Interviewer: The target is a DUF3227 domain-containing protein from Candidatus Bathyarchaeota archaeon.

Target sequence: MSISTAALSFDSLVEAAVREAITRTLGEDVWKAIGFYFDPKQAASNPEAFSSILDKMFGSGSRVLQKLITEALLKKVGSLAVVDKQGRSFFDWIQIAKAKFSSNLNNLTQKVH

Starting minibinder: EEEEEEEEEEEFEGLSESFYKDVFKNLSFLIDLLKEKLERKKKGGDREKAKEALERLLKFYERRGPRTSSKALKEVAEKVIEYIRRALRQ

Computed backbone of the complex, before any changes:
């Protein structure tokens, strides 16, 4: 019954958030088409490069998509943070979500001790 | 003919036509990259994947372009559709 949820990685949560945001706004065909260009898990490993690619693909619509991705990701990591007009970058939001994810893992292992 | 038991498009229909205009216009960057892969790659996986991606983007524009009330968006979609069709005819 272990926490084999360790097989769920932060990268996979980011990928799911990207997929959710894009399929809900633009549909499955767009989602599948962009998969031939880049790996959505890159949003976790190199958020600045990923946001730059989104800017090129979607123009100012990229900001809407980045907000939606961030909102979906925050829900997946259990954060109550609200994406608003604070001007934080996509990179900053990914780091916030990653810190929450890591804290959740720490709490699980430390509560055993 | 076509029932639309549209499930309430929910929050996604709250997105503006400005958002879709930007998407329609700027996806041309991805289309150019896919077209380049289609034209420069030998037969095989990457070429076939690029063709499939272009076909999916064509479906996207064909579905959304005619349904918009924006004349500017229709014009962008028509130009992109023609561009994709030409690339696929290679």
């Amino acid at each position: 019954m272990s926490i084999s949820t360790a097989a769920l990685s932060f990268d996979s949560l980011v990928e799911a958030a990207v997929r959710e945001a894009i399929t809900r706004t633009l549909g499955e065909d767009v989602w599948k088409a962009i998969g031939f260009y880049f790996d959505p898990k890159q949003a976790a490993s190199n958020p600045e490069a990923f946001s730059s690619i989104l800017d090129k693909m979607f123009g100012s619509g990229s900001r809407v998509l980045q907000k939606l991705i961030t909102e979906a990701l925050l829900k997946k990591v259990g954060s109550l943070a609200v994406v608003d007009k604070q001007g934080r970058s996509f990179f900053d939001w990914i780091q916030i979500a990653k810190a929450k994810f890591s804290s959740n893992l720490n709490n699980l292992t430390q509560k055993v001790h | 003919e076509e029932e639309e038991e549209e499930e309430e498009e929910e929050e996604f229909e709250g997105l503006s036509e400005s958002f879709y205009k930007d998407v329609f216009k700027n996806l041309s960057f991805l289309i150019d990259l896919l077209k380049e892969k289609l034209e420069r790659k030998k037969k095989g996986g990457d070429r076939e994947k690029a063709k499939e991606a272009l076909e999916r983007l064509l479906k996207f524009y064909e579905r959304r372009g005619p349904r918009t009330s924006s004349k500017a968006l229709k014009e962008v979609a028509e130009k992109v559709i023609e561009y994709i069709r030409r690339a696929l005819r290679q």

All structures and binding outcomes here are predictions from modeled complexes, not measurements. What does the binder edit L34F do?

Designer: L34F is predicted to be advantageous, and this design becomes the parent. Leucine and phenylalanine at this helix 2 position both rest against target F36, so the gain may come from pairing two aromatic rings.

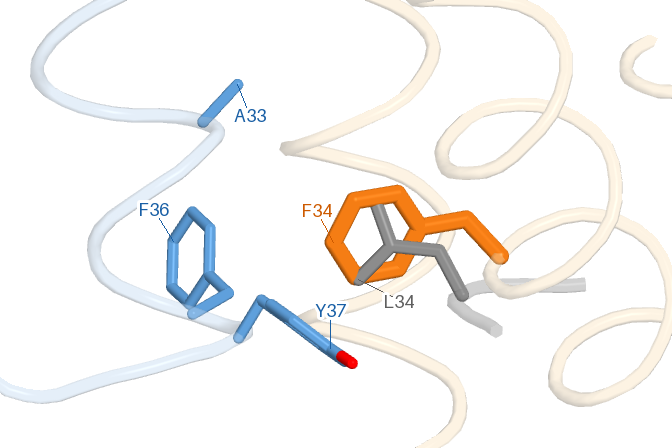
L34F, with the old side chain gray, the new one orange, and target A33, F36 and Y37 blue. In every panel, a dashed line is a polar contact in that particular model; only those that persist from model to model count as bonds in the text.

Interviewer: What about F12P with F29W?

Designer: The pair is predicted to be tolerated, leaving the parent unchanged. In the binder's loop, proline gives up F12's contacts with target R24 and T25. On helix 2, tryptophan keeps F29's contact with target Y37 but loses K56.

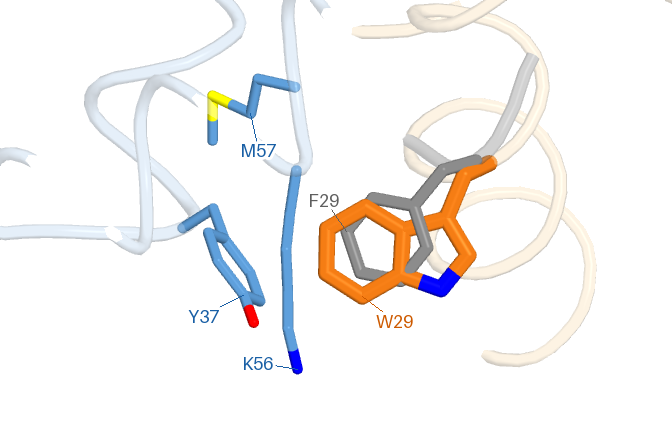
F29W beside target Y37, K56 and M57.

Interviewer: And E7Q, F12Y and L27V?

Designer: That is a far poorer predicted binder, with no reliable placement on the target. In the parent, E7 has no steady contact, F12 meets target R24 and T25, and L27 lies against target F58. Valine may be too short there and less suited to helix 2, but the edits aren't separated.

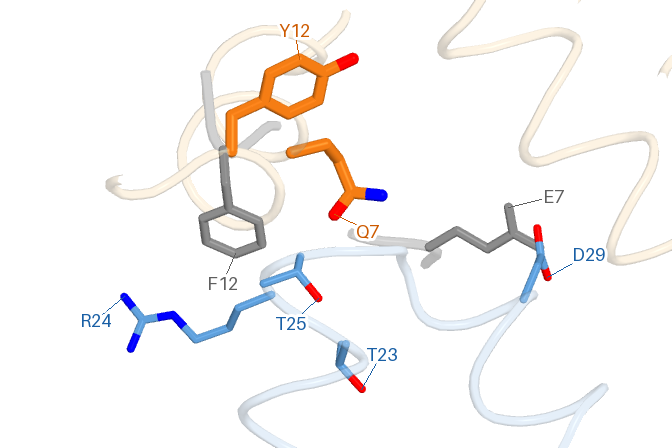
F12Y and E7Q with target T23, R24, T25 and D29.

Interviewer: How do F19N and F34W fare?

Designer: They are predicted to be severely damaging, and the binding arrangement becomes uncertain. Binder F19, on helix 2, sits among target T25, L26, G61, V64 and L65. Polar asparagine probably suits that largely hydrophobic patch poorly, although tryptophan could also crowd target F36.

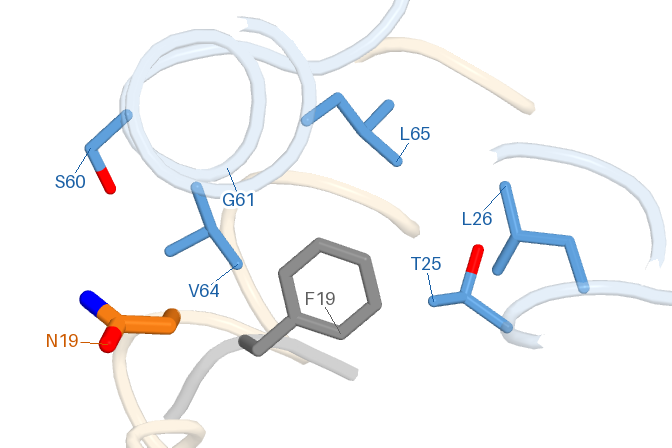
F19N laid onto the parent's pose, with target L26, G61, V64 and L65.

Interviewer: What does F60V do alone?

Designer: It makes a much poorer predicted binder. F60 reaches from helix 3 to target L26 and V30, and with valine no dependable complex emerges. The large ring seems to cover hydrophobic surface that a short, branched side chain cannot reach.

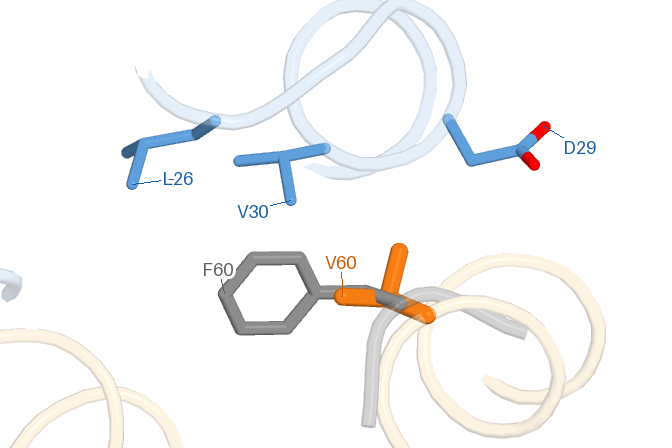
F60V near target L26, D29 and V30.

Interviewer: And F12P with K43G?

Designer: Predicted binding is about the same, so the parent stays. Proline trades target R24 and T25 for L68, while binder loop position 43 makes no lasting contact as lysine or glycine.

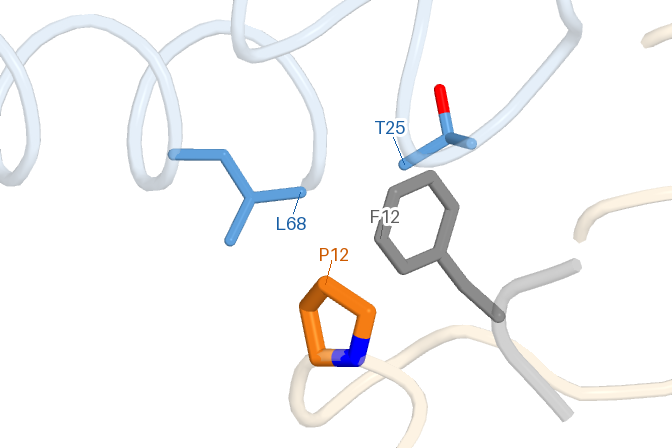
F12P near target T25 and L68, with the parent laid onto the new pose.

Interviewer: What happens with D22E and L33K?

Designer: This design is a better predicted binder and becomes the parent. On helix 2, D22's hydrogen bond to target S60 gives way to packing by the longer glutamate. Lysine retains L33's contact with target Y37, plausibly through its hydrocarbon stem. Binder F29 also gains target M57, and binder F34 gains Y37. The helix may sit more snugly, though neither edit can take sole credit.

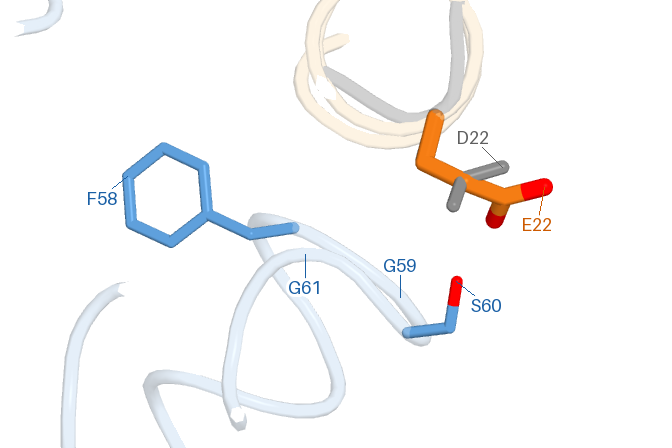
D22E beside target F58, G59, S60 and G61.

Interviewer: How about E11Q, F19G and E22N?

Designer: The combination is predicted to be highly damaging. Glycine loses all of F19's packing, and binder N26 and K59 lose packing on target G59 and D29, respectively. Binder position 11 only grazes the target either way, while N22 hydrogen-bonds to target S60. Losing the ring is the likeliest cause, consistent with the F19N design.

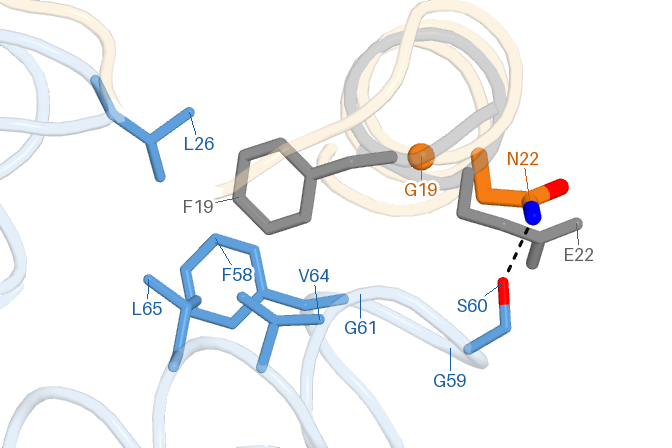
F19G and E22N with target L26, S60, V64 and L65.

Interviewer: And L30M with K59H?

Designer: They give a poorer predicted binder. On helix 2, methionine keeps L30's contacts with target I34 and M57 but loses Y37. On helix 3, histidine stays against target D29 and adds a hydrogen bond. Elsewhere, binder L27 loses its backbone hydrogen bond to target M57, and binder N26 and F29 leave target G59 and Y37. A loosened helix 2 may outweigh the new bond.

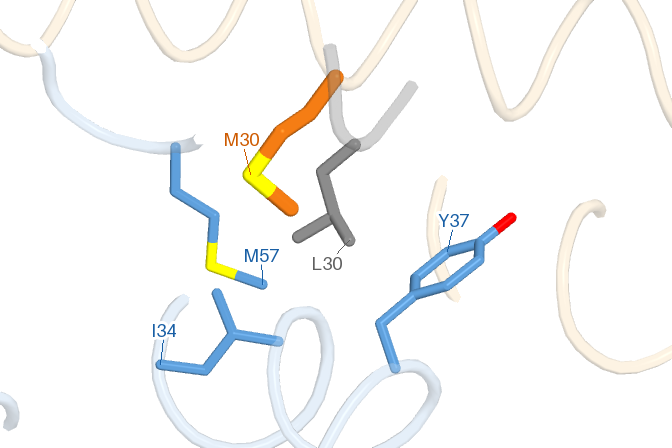
L30M among target I34, Y37 and M57.

Interviewer: What comes of N26S, F29W and R56Y?

Designer: Together they are predicted to be advantageous, and all three enter the parent. On helix 3, R56 forms a salt bridge with target D29 but sits near the similarly positive K32. Tyrosine touches both and adds target A33 and F36, perhaps trading the bridge for broader packing and less repulsion. Serine keeps N26's contact with target F58 and hydrogen-bonds to the G59 backbone, while W29 keeps F29's partners. Binder F19 and A53 lose target T25 and A33, respectively. No single edit is isolated.

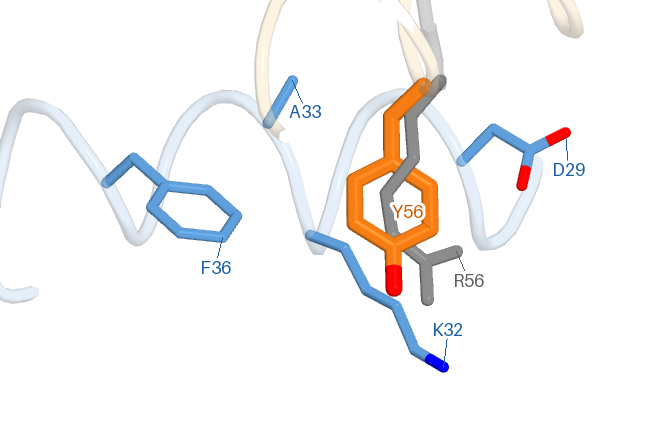
R56Y with target D29, K32, A33 and F36.

Interviewer: What about L15F and P66V?

Designer: They are predicted to be tolerated, and the parent stands. Loop residue L15 rests on target T25 and L68, whereas phenylalanine only brushes R24 and T25. Target T25 loses binder F12 but regains F19, which may compensate. Binder position 66 has no steady contact either way.

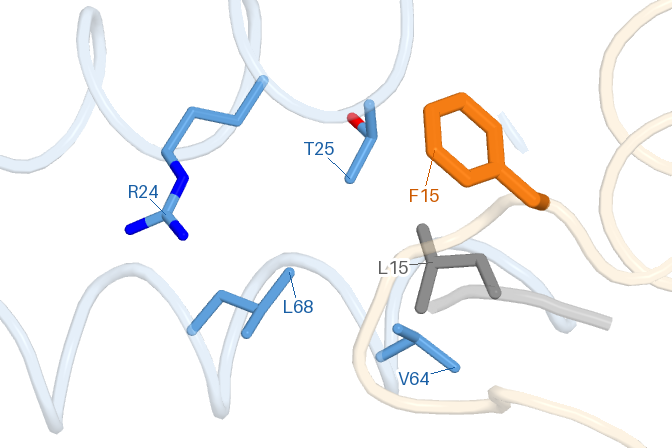
L15F near target R24, T25, V64 and L68.

Interviewer: And F12P with R64S?

Designer: The predicted effect is neutral, so neither is kept. Proline drops F12's contact with target T25, which binder F19 picks up. On helix 3, neither R64 nor serine steadily engages the target.

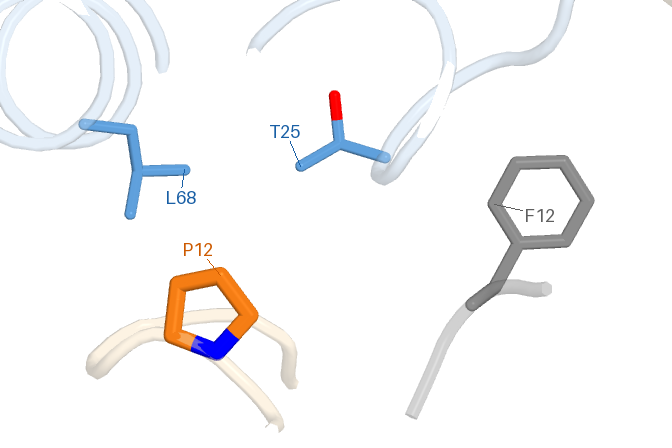
F12P with target T25 and L68, the parent overlaid on the new pose.

Interviewer: How do F12N, V23F and F60E fare?

Designer: This is a far poorer predicted binder, without a trustworthy pose. In the parent, F12 touches target T25, V23 fits against target L26 and F58, and F60 covers L26 and V30. Phenylalanine may overfill position 23, while glutamate brings charge to a hydrophobic patch. The F60V result suggests that losing this ring could suffice.

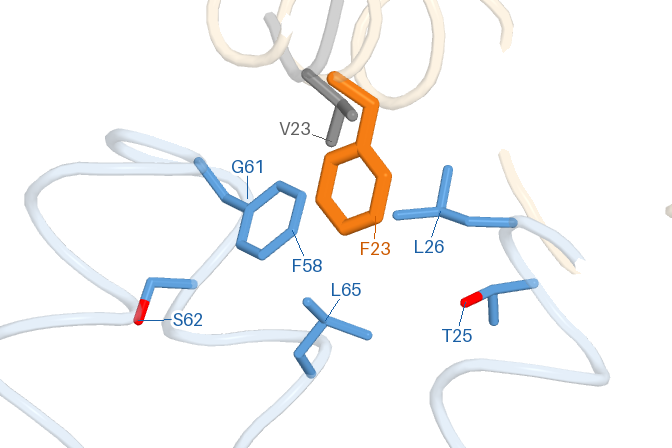
V23F beside target L26, F58 and L65.

Interviewer: What does F12P do by itself?

Designer: It is predicted to be tolerated, with no change of parent. Contact with target T25 disappears at little apparent cost, suggesting that this loop ring contributes little.

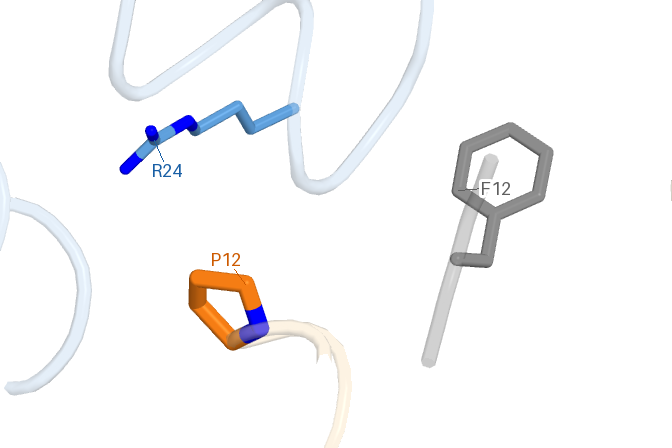
F12P near target R24, with the parent laid onto the new pose.

Interviewer: And L15F, Y56K and K79E?

Designer: That set is predicted to be damaging. Lysine loses Y56's contact with target A33 and puts positive charge back beside target K32. This seems the likeliest cause, since phenylalanine here keeps L15's contacts with target T25 and L68, and position 79, on helix 4, has no steady partner before or after.

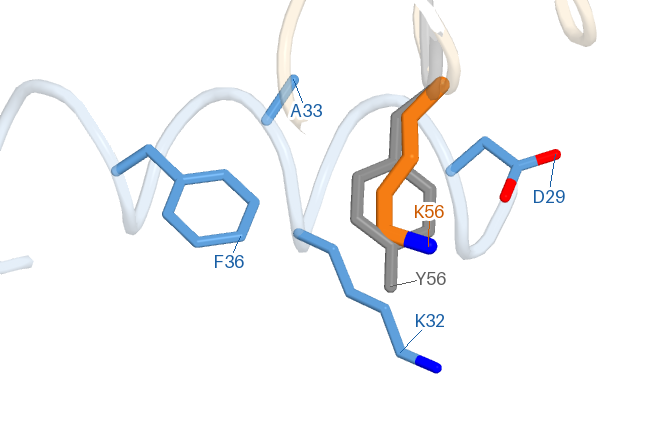
Y56K beside target D29, K32, A33 and F36.

Interviewer: What about L30G with A53L?

Designer: They yield a much poorer predicted binder that cannot be placed with confidence. In the parent, L30 meets target Y37 and M57, and A53 meets target F36. Glycine removes a side chain and may weaken helix 2, while leucine may crowd helix 3 against the target. Either could be responsible.

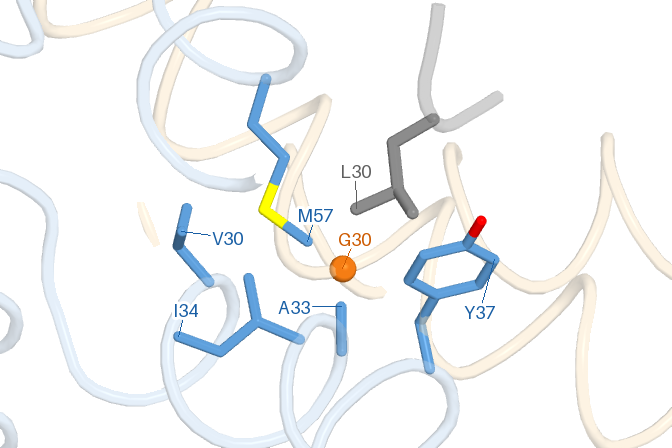
L30G laid onto the parent's pose, with target I34, Y37 and M57.

Interviewer: Which design is best overall?

Designer: The one carrying D22E, N26S, F29W, L33K, L34F and R56Y. It is a far better predicted binder than the start, with a confidently modeled interface.

Its sequence: EEEEEEEEEEEFEGLSESFYKEVFKSLSWLIDKFKEKLERKKKGGDREKAKEALEYLLKFYERRGPRTSSKALKEVAEKVIEYIRRALRQ

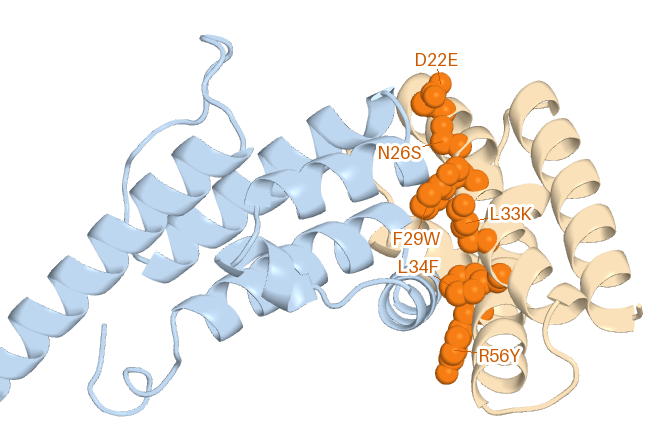
The final complex, with the target pale blue, the binder pale orange and the changed side chains as orange spheres.

Interviewer: What does this target want from a binder?

Designer: The predictions favor hydrophobic packing from helices 2 and 3. Single edits support phenylalanine at binder position 60, against target L26 and V30, and at 34, against target F36. Combined edits point to a ring at 19, facing target L26, V64 and L65, and leucines at 27 and 30, facing target F58, M57 and Y37.

Around that core, they favor binder E22 with K33, and S26 with W29 and an uncharged, aromatic Y56, though only as groups. The binder's loop is more permissive, accepting proline at 12 and phenylalanine at 15.

They argue against small or polar replacements for binder F19 and F60. More tentatively, they disfavor shortening L27 or L30, adding bulk at V23 or A53, and placing positive charge at position 56, beside target K32.